An antibody Fv against a helicase associated domain

The binder covers a mostly helical surface of a helicase associated domain-containing protein from Streptomycetaceae, where small nonpolar side chains lie among charged and polar ones.

Target sequence: APLGAFERGVAALAQYKAREGSVTVPRGHVERLEDGSEVKLGVFLSNSKSRRAKLTADRLQALAGLGLEWAAQEGAA

Starting design: VH: QVQLVQSGAEVKKPGSSVKVSCKASGGTLSSYIVSWVRQAPGQGLEWMGGIISKYNVINYAQKFQGRVTITADESTSTAYMELSSLRSEDTAVYYCARDLSPEERLALAYWGRGTLVTVSS VL: DIQMTQSPSTLSASVGDRVTITCRASEGISNRLAWYQQKPGKAPKLLIYKASTLQSGVPSRFSGSRSGTEFTLTISSLQPDDFATYYCQQSRLNHATFGGGTKVEIK

A model of the two together, with the target as the first chain:
């Protein structure tokens, strides 16, 4: 099945991290995936952070696993 | 209740690679961290790394970075661990384990029975 | 990297004894600490997570506590089934580290 929007955001972050060695992404950054599609990665990350309390536990775990410290912190609600 | 079934014991020569499988039944691996933990004879537990297969998010312990590859196949609910450039000190039982829940990250509630890998010349 | 120093490495005890096992983290890990029991030839079994929460099916004689970076597993009255090796494991951040283990032997 095709990836949903969140899964594409995670894939874009993983690709960015592999290339740049960092998960600090400029707000306006757009990441191009191998299938040619584009992800507004900076916006994805900003929105995910601001809406942290609404993320499911598995989505938070995925983001924390890529090294986003705000996703790994306890007490987010 | 999930059960983790691991592939059988292997005997390997130094310099080769081994790939161990871990298949879930009675449950899913998809949204959980599936970890690989090894234990050399008479020694303690070492976490090697883990994967969230739904997102293909993979982390490795620093000691194994560059030698271990962890993958998963969603269609068969199976995780894999491949360790390359084997040496005699890699002789160990290799366990797969799954999280209790996504909220309880790396609280390893479900374990396979282990796979003995023996590296000898 | 977070180091887990577990002590003692071996402990001799009798049925009925109060047993205490300690782990110290090299830096703050909040409550991200689990305890496991392992018997020879078997996979580890989760006893406690979040430092003090008992896993389902684990007898109430097991308890966990935290003081700063020091964590303690206590068995209030040791039973024959409790002779085993015990491991702590931190899980702060996206990595895990096990302590060196404590073998609890019959005196």
């Amino acid at each position: 099945a095709p990836l949903g929007a969140f899964e594409r955001g995670v894939a874009a972050l993983a690709q960015y991290k592999a290339r740049e060695g960092s998960v600090t992404v400029p707000r306006g950054h757009v990441e191009r995936l191998e299938d040619g599609s584009e992800v507004k990665l900076g916006v994805f990350l900003s929105n995910s952070k601001s809406r942290r309390a609404k993320l499911t536990a598995d989505r938070l775990q995925a983001l924390a696993g890529l090294g986003l410290e705000w996703a790994a912190q306890e007490g987010a609600a | 209740q999930v059960q983790l079934v691991q592939s059988g014991a292997e005997v390997k020569k130094p310099g080769s690679s081994v790939k161990v499988s871990c298949k879930a039944s009675g449950g899913t691996l998809s949204s959980y961290i599936v970890s690989w933990v090894r234990q050399a004879p008479g020694q303690g537990l070492e976490w090697m790394g883990g994967i969230i297969s739904k997102y293909n998010v993979i982390n490795y312990a620093q000691k194994f970075q560059g030698r271990v590859t962890i993958t998963a196949d969603e269609s068969t609910s199976t995780a894999y661990m491949e360790l390359s450039s084997l040496r005699s000190e890699d002789t160990a039982v290799y366990y797969c384990a799954r999280d209790l829940s996504p909220e309880e990250r790396l609280a390893l509630a479900y374990w396979g029975r282990g796979t003995l890998v023996t590296v000898s010349s | 990297d977070i180091q887990m120093t577990q002590s003692p490495s071996t402990l001799s005890a009798s049925v009925g004894d109060r047993v205490t096992i300690t782990c110290r983290a090299s830096e703050g890990i909040s409550n991200r600490l689990a305890w496991y029991q392992q018997k020879p030839g078997k996979a580890p079994k989760l006893l406690i997570y979040k430092a003090s929460t008992l896993q389902s099916g684990v007898p109430s004689r097991f308890s966990g506590s935290r003081s700063g970076t020091e964590f303690t597993l206590t068995i209030s009255s040791l039973q024959p089934d409790d002779f085993a090796t015990y491991y702590c494991q931190q899980s702060r951040l996206n990595h895990a580290t096990f302590g060196g283990g404590t073998k609890v032997e019959i005196k």

All structures and outcomes here are computed, and no experiment confirms them. Binder residues are marked VH or VL and numbered sequentially along each chain; unmarked residues are the target's. Each round alters the reference, the best design so far.

VH Y55 in CDR-H2 lies against F6, E7, V10, R59 and A62 and hydrogen-bonds to D58, while VL R32 in CDR-L1 forms a salt bridge with E74. What do VH Y55K and VL R32K do together? They are predicted to diminish binding sharply. No reliable pose emerges, and either substitution could be responsible.

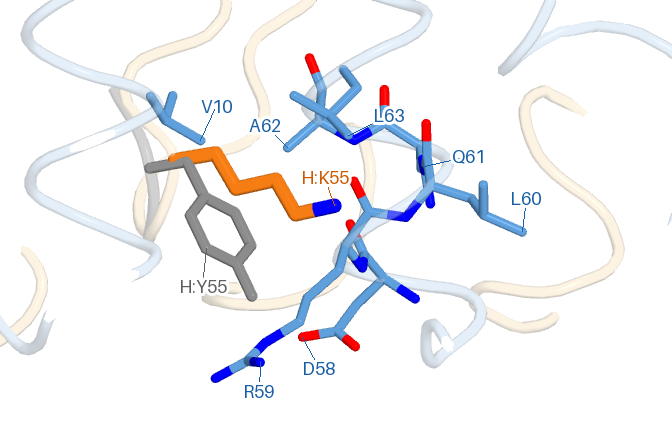
VH Y55K overlaid on the earlier pose near V10, D58 and A62, with the old side chain gray, the new one orange and target residues blue. The close-ups each come from a single predicted structure, whose polar contacts are dashed; the text goes by what most predictions agree on, which may be fewer bonds.

In CDR-H3, VH R105 touches Q61 and A72 and hydrogen-bonds to the A71 backbone. How does VH R105W fare? It is more likely to bind, by the model, and becomes the reference. The tryptophan rests on A64 and A72, where covering small nonpolar side chains probably outweighs the lost hydrogen bond.

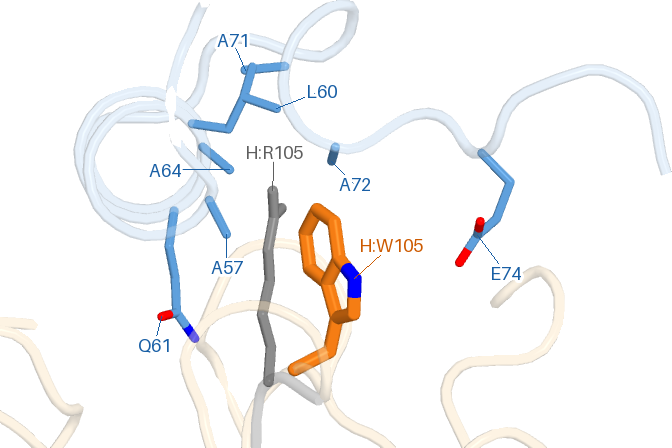
VH R105W with Q61, A64, A71 and A72.

VL R92 in CDR-L3 now forms a salt bridge with E69. What follows from VL R92K? The substitution is predicted to diminish binding. Lysine keeps the charge but finds no stable partner, perhaps lacking arginine's reach and forked tip. Nearby, VL L93 loses A72 and VH W105 picks up A71.

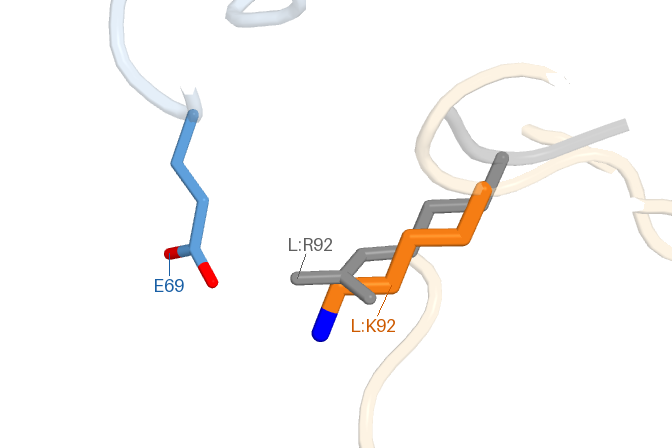
VL R92K beside E69.

VH Y55 spans F6, V10, D58 and their neighbors, whereas VL N31 in CDR-L1 only grazes E74. What happens with VH Y55G plus VL N31S? By the model, this variant is far less likely to bind. Its placement is uncertain, plausibly because glycine removes the ring's whole contact surface, though the serine is not tested alone.

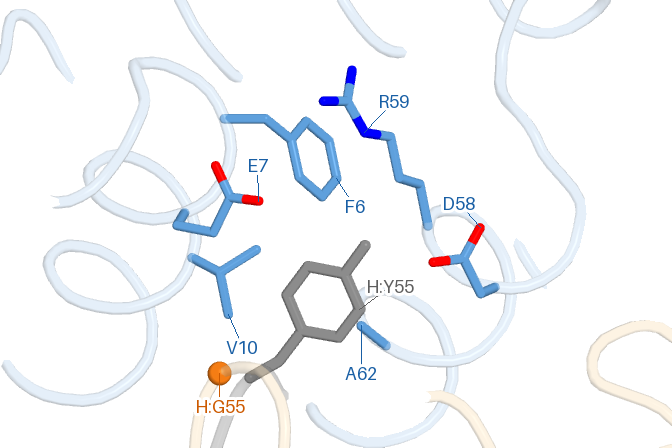
VH Y55G overlaid on the earlier pose near F6, V10 and D58.

VL R32 now just brushes A72 and E74, and VL L93 in CDR-L3 lies against A64, G67, E69 and A72. Where do VL R32G and VL L93M lead? Predicted binding is essentially unchanged, so the reference stays. Glycine makes no lasting contact, methionine keeps leucine's partners and adds L68, and VH W105 reaches Q73. Both substitutions may be neutral, or their effects may cancel.

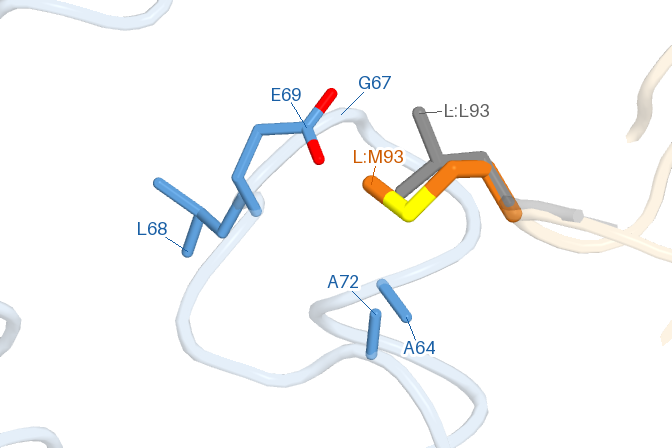
VL L93M among A64, G67, L68, E69 and A72.

Near VH Y55 and its hydrogen bond to D58, VH V57 sits on A62, G65 and L66. What is the effect of VH Y55I with VH V57M? The pair is predicted to diminish binding greatly, leaving no dependable pose. Isoleucine lacks both ring and hydroxyl, a possible cause that cannot be separated from the methionine's effect.

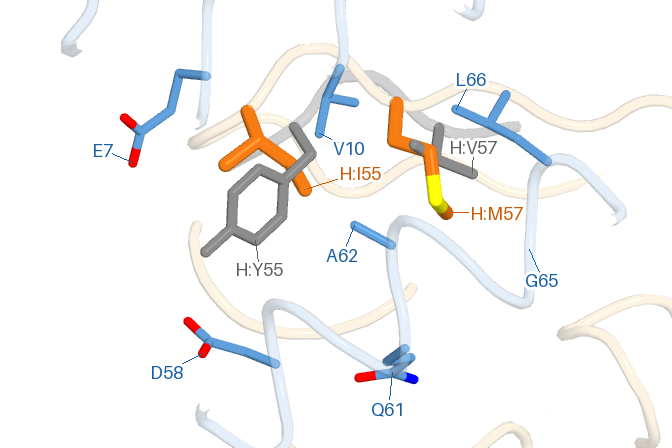
VH Y55I and VH V57M near V10, D58, A62 and L66.

What does VH V57L alone do to the valine's seat on A62, G65 and L66? The design becomes less likely to bind, by the model. Leucine reaches V10 but leaves G65, and VH Y55 stops packing against D58. The longer side chain may crowd the tyrosine.

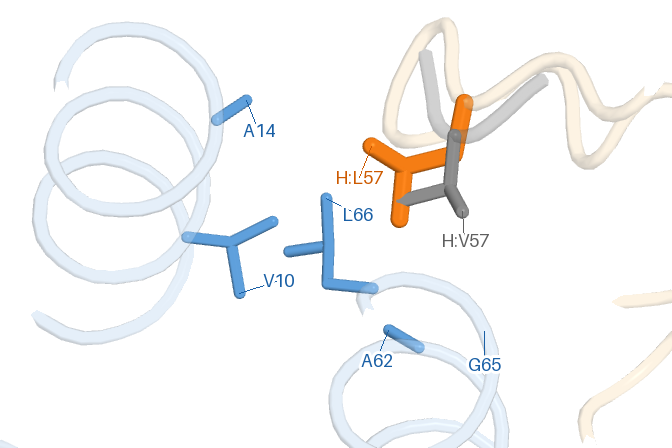
VH V57L with V10, A62, G65 and L66.

VH Y55 touches F6, E7, V10, D58 and A62. How does VH Y55L compare? This single substitution is predicted to diminish binding severely, and the complex has no trustworthy pose. Nonpolar bulk alone seems unable to replace a flat ring with a hydrogen-bonding tip.

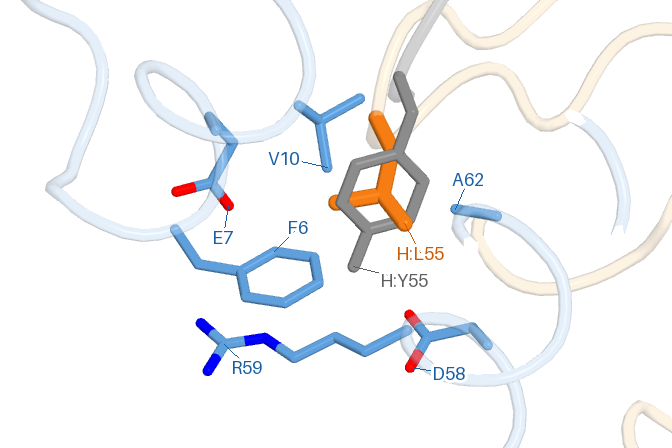
VH Y55L facing F6, E7, V10, D58 and A62.

Given that the same tyrosine meets acidic E7 and D58, what does VH Y55K do by itself? The variant is much less likely to bind, by the model, and cannot be placed with confidence. A flexible, charged chain probably covers F6 and V10 poorly. This substitution could alone account for the first round's result.

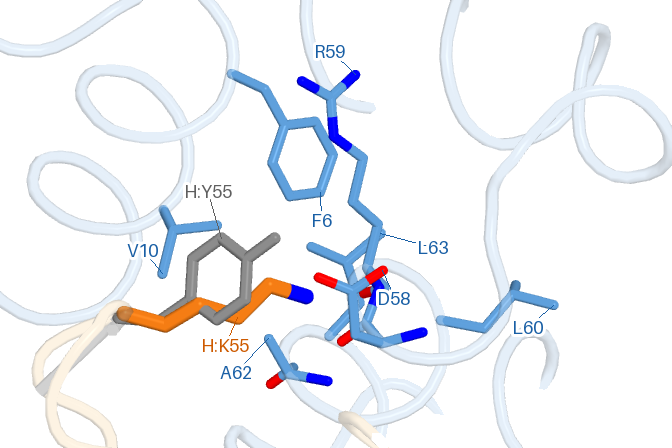
VH Y55K overlaid on the earlier pose near F6, V10, D58 and A62.

VL R32 has only glancing contact with A72 and E74. What comes of VL R32P? It is predicted to boost binding and is carried forward. Proline lies against Q73 and G75, the VL S30 backbone hydrogen-bonds to that of G75, and VH W105 gains packing and a backbone hydrogen bond with Q73. VH P102, however, eases away from A57 and D58. Proline's rigidity may shape CDR-L1 to receive the target's tail.

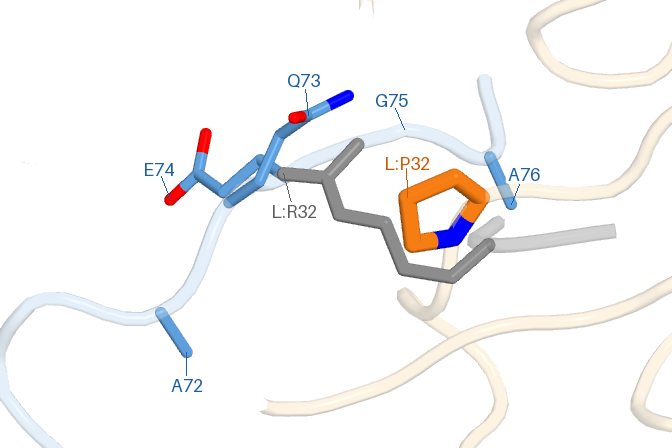
VL R32P beside Q73, E74 and G75.

VH I52 in CDR-H2 contacts Q61, and VH P102 in CDR-H3 skims A57, D58 and Q61. How do VH I52L and VH P102R perform together? By the model, the result is more likely to bind, and both join the reference. Leucine covers A62 as well as Q61, while arginine only brushes A57 and Q61. Closer packing could explain the gain, but neither substitution is isolated.

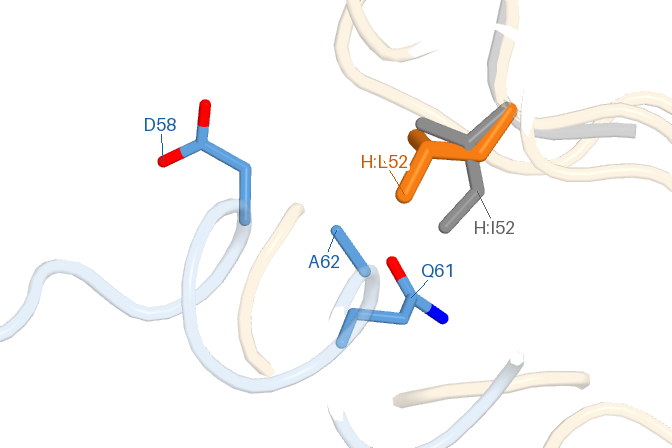
VH I52L with D58, Q61 and A62.

VH K54 in CDR-H2 forms a salt bridge with D58, and VL N94 in CDR-L3 touches G65 and hydrogen-bonds to the Q61 backbone. What about VH K54R with VL N94W? Together they are predicted to diminish binding steeply. Yet those interactions all persist, and VH R102 adds a backbone hydrogen bond with Q61, so the contacts leave the drop unexplained.

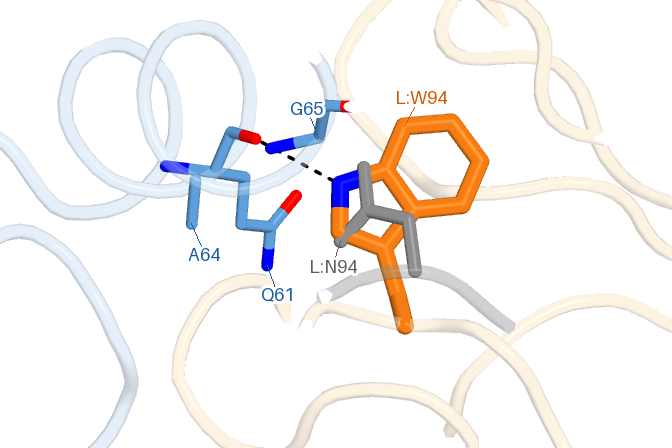
VL N94W near Q61, A64 and G65.

VL R92 still pairs with E69. What does VL R92Q bring? It makes the design less likely to bind, by the model. Glutamine holds no steady contact, presumably because it is shorter and uncharged.

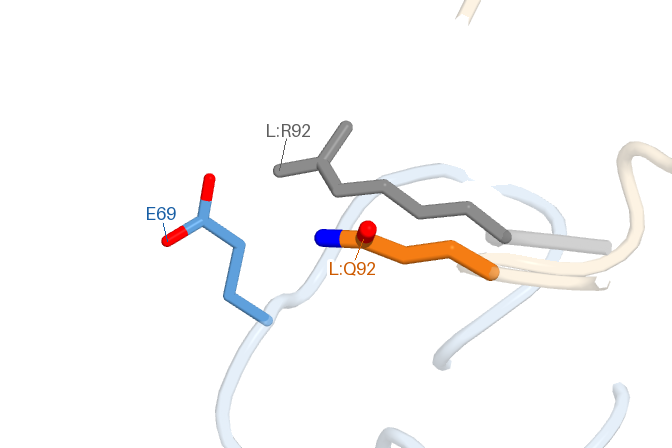
VL R92Q beside E69.

With VL N94 bonded to the Q61 backbone and resting on G65, how does VL N94M turn out? The model finds it about as likely to bind, and the reference is retained. Methionine keeps the G65 contact without the hydrogen bond, which suggests that bond is dispensable or offset by packing.

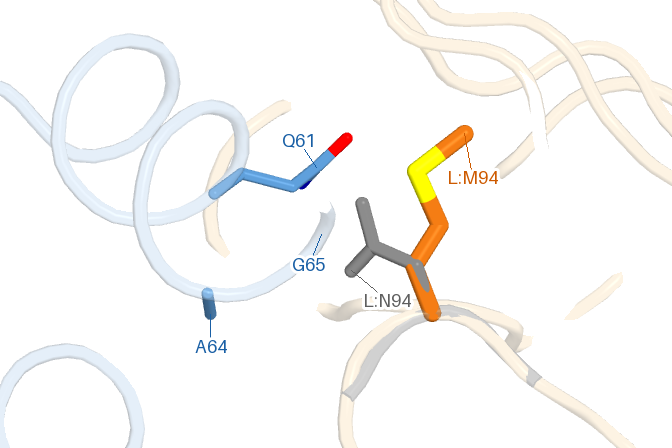
VL N94M near Q61, A64 and G65.

What happens when VL R92T replaces the arginine paired with E69? A large fall in predicted binding follows. Threonine has no lasting hold on the target and is probably too short to approach the glutamate.

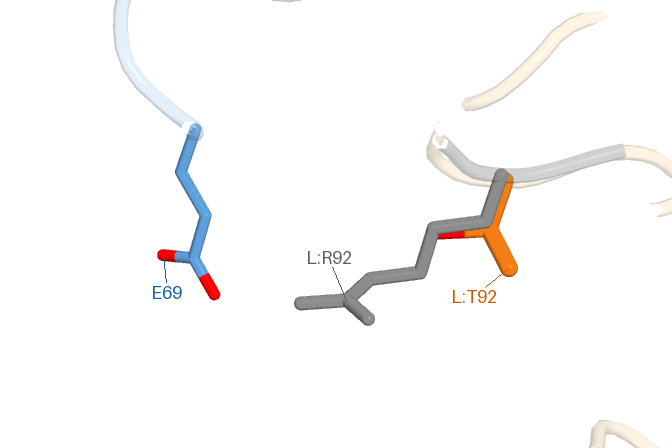
VL R92T beside E69.

The best design carries VH I52L, VH P102R, VH R105W and VL R32P. It has a confidently modelled interface and is far more likely to bind than the start, by the model.

Final design: VH: QVQLVQSGAEVKKPGSSVKVSCKASGGTLSSYIVSWVRQAPGQGLEWMGGILSKYNVINYAQKFQGRVTITADESTSTAYMELSSLRSEDTAVYYCARDLSREEWLALAYWGRGTLVTVSS VL: DIQMTQSPSTLSASVGDRVTITCRASEGISNPLAWYQQKPGKAPKLLIYKASTLQSGVPSRFSGSRSGTEFTLTISSLQPDDFATYYCQQSRLNHATFGGGTKVEIK

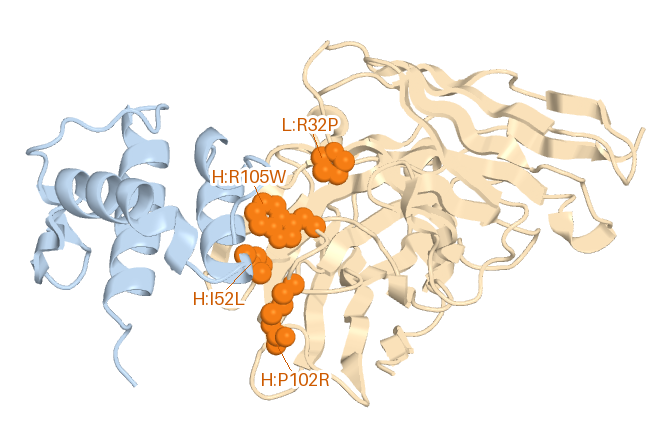
The final complex, with the target pale blue, the binder pale orange and side chains that differ from the start as orange spheres.

On this target, the predictions favor tyrosine at VH 55 to cover F6, V10 and A62 and hydrogen-bond to D58, with a compact valine at VH 57 against G65 and L66. They favor tryptophan at VH 105 over L60, Q61, A64 and A72, and arginine at VL 92 to reach E69. Proline is preferred at VL 32, although its contacts with the tail are not firm in the final complex. Leucine at VH 52, on Q61 and A62, and arginine at VH 102 are supported only as a pair, while VL 94 tolerates asparagine or methionine.

The predictions argue against replacing VH Y55 or VL R92, even when the charge is kept, against lengthening VH V57 to leucine, and against combining VH K54R with VL N94W.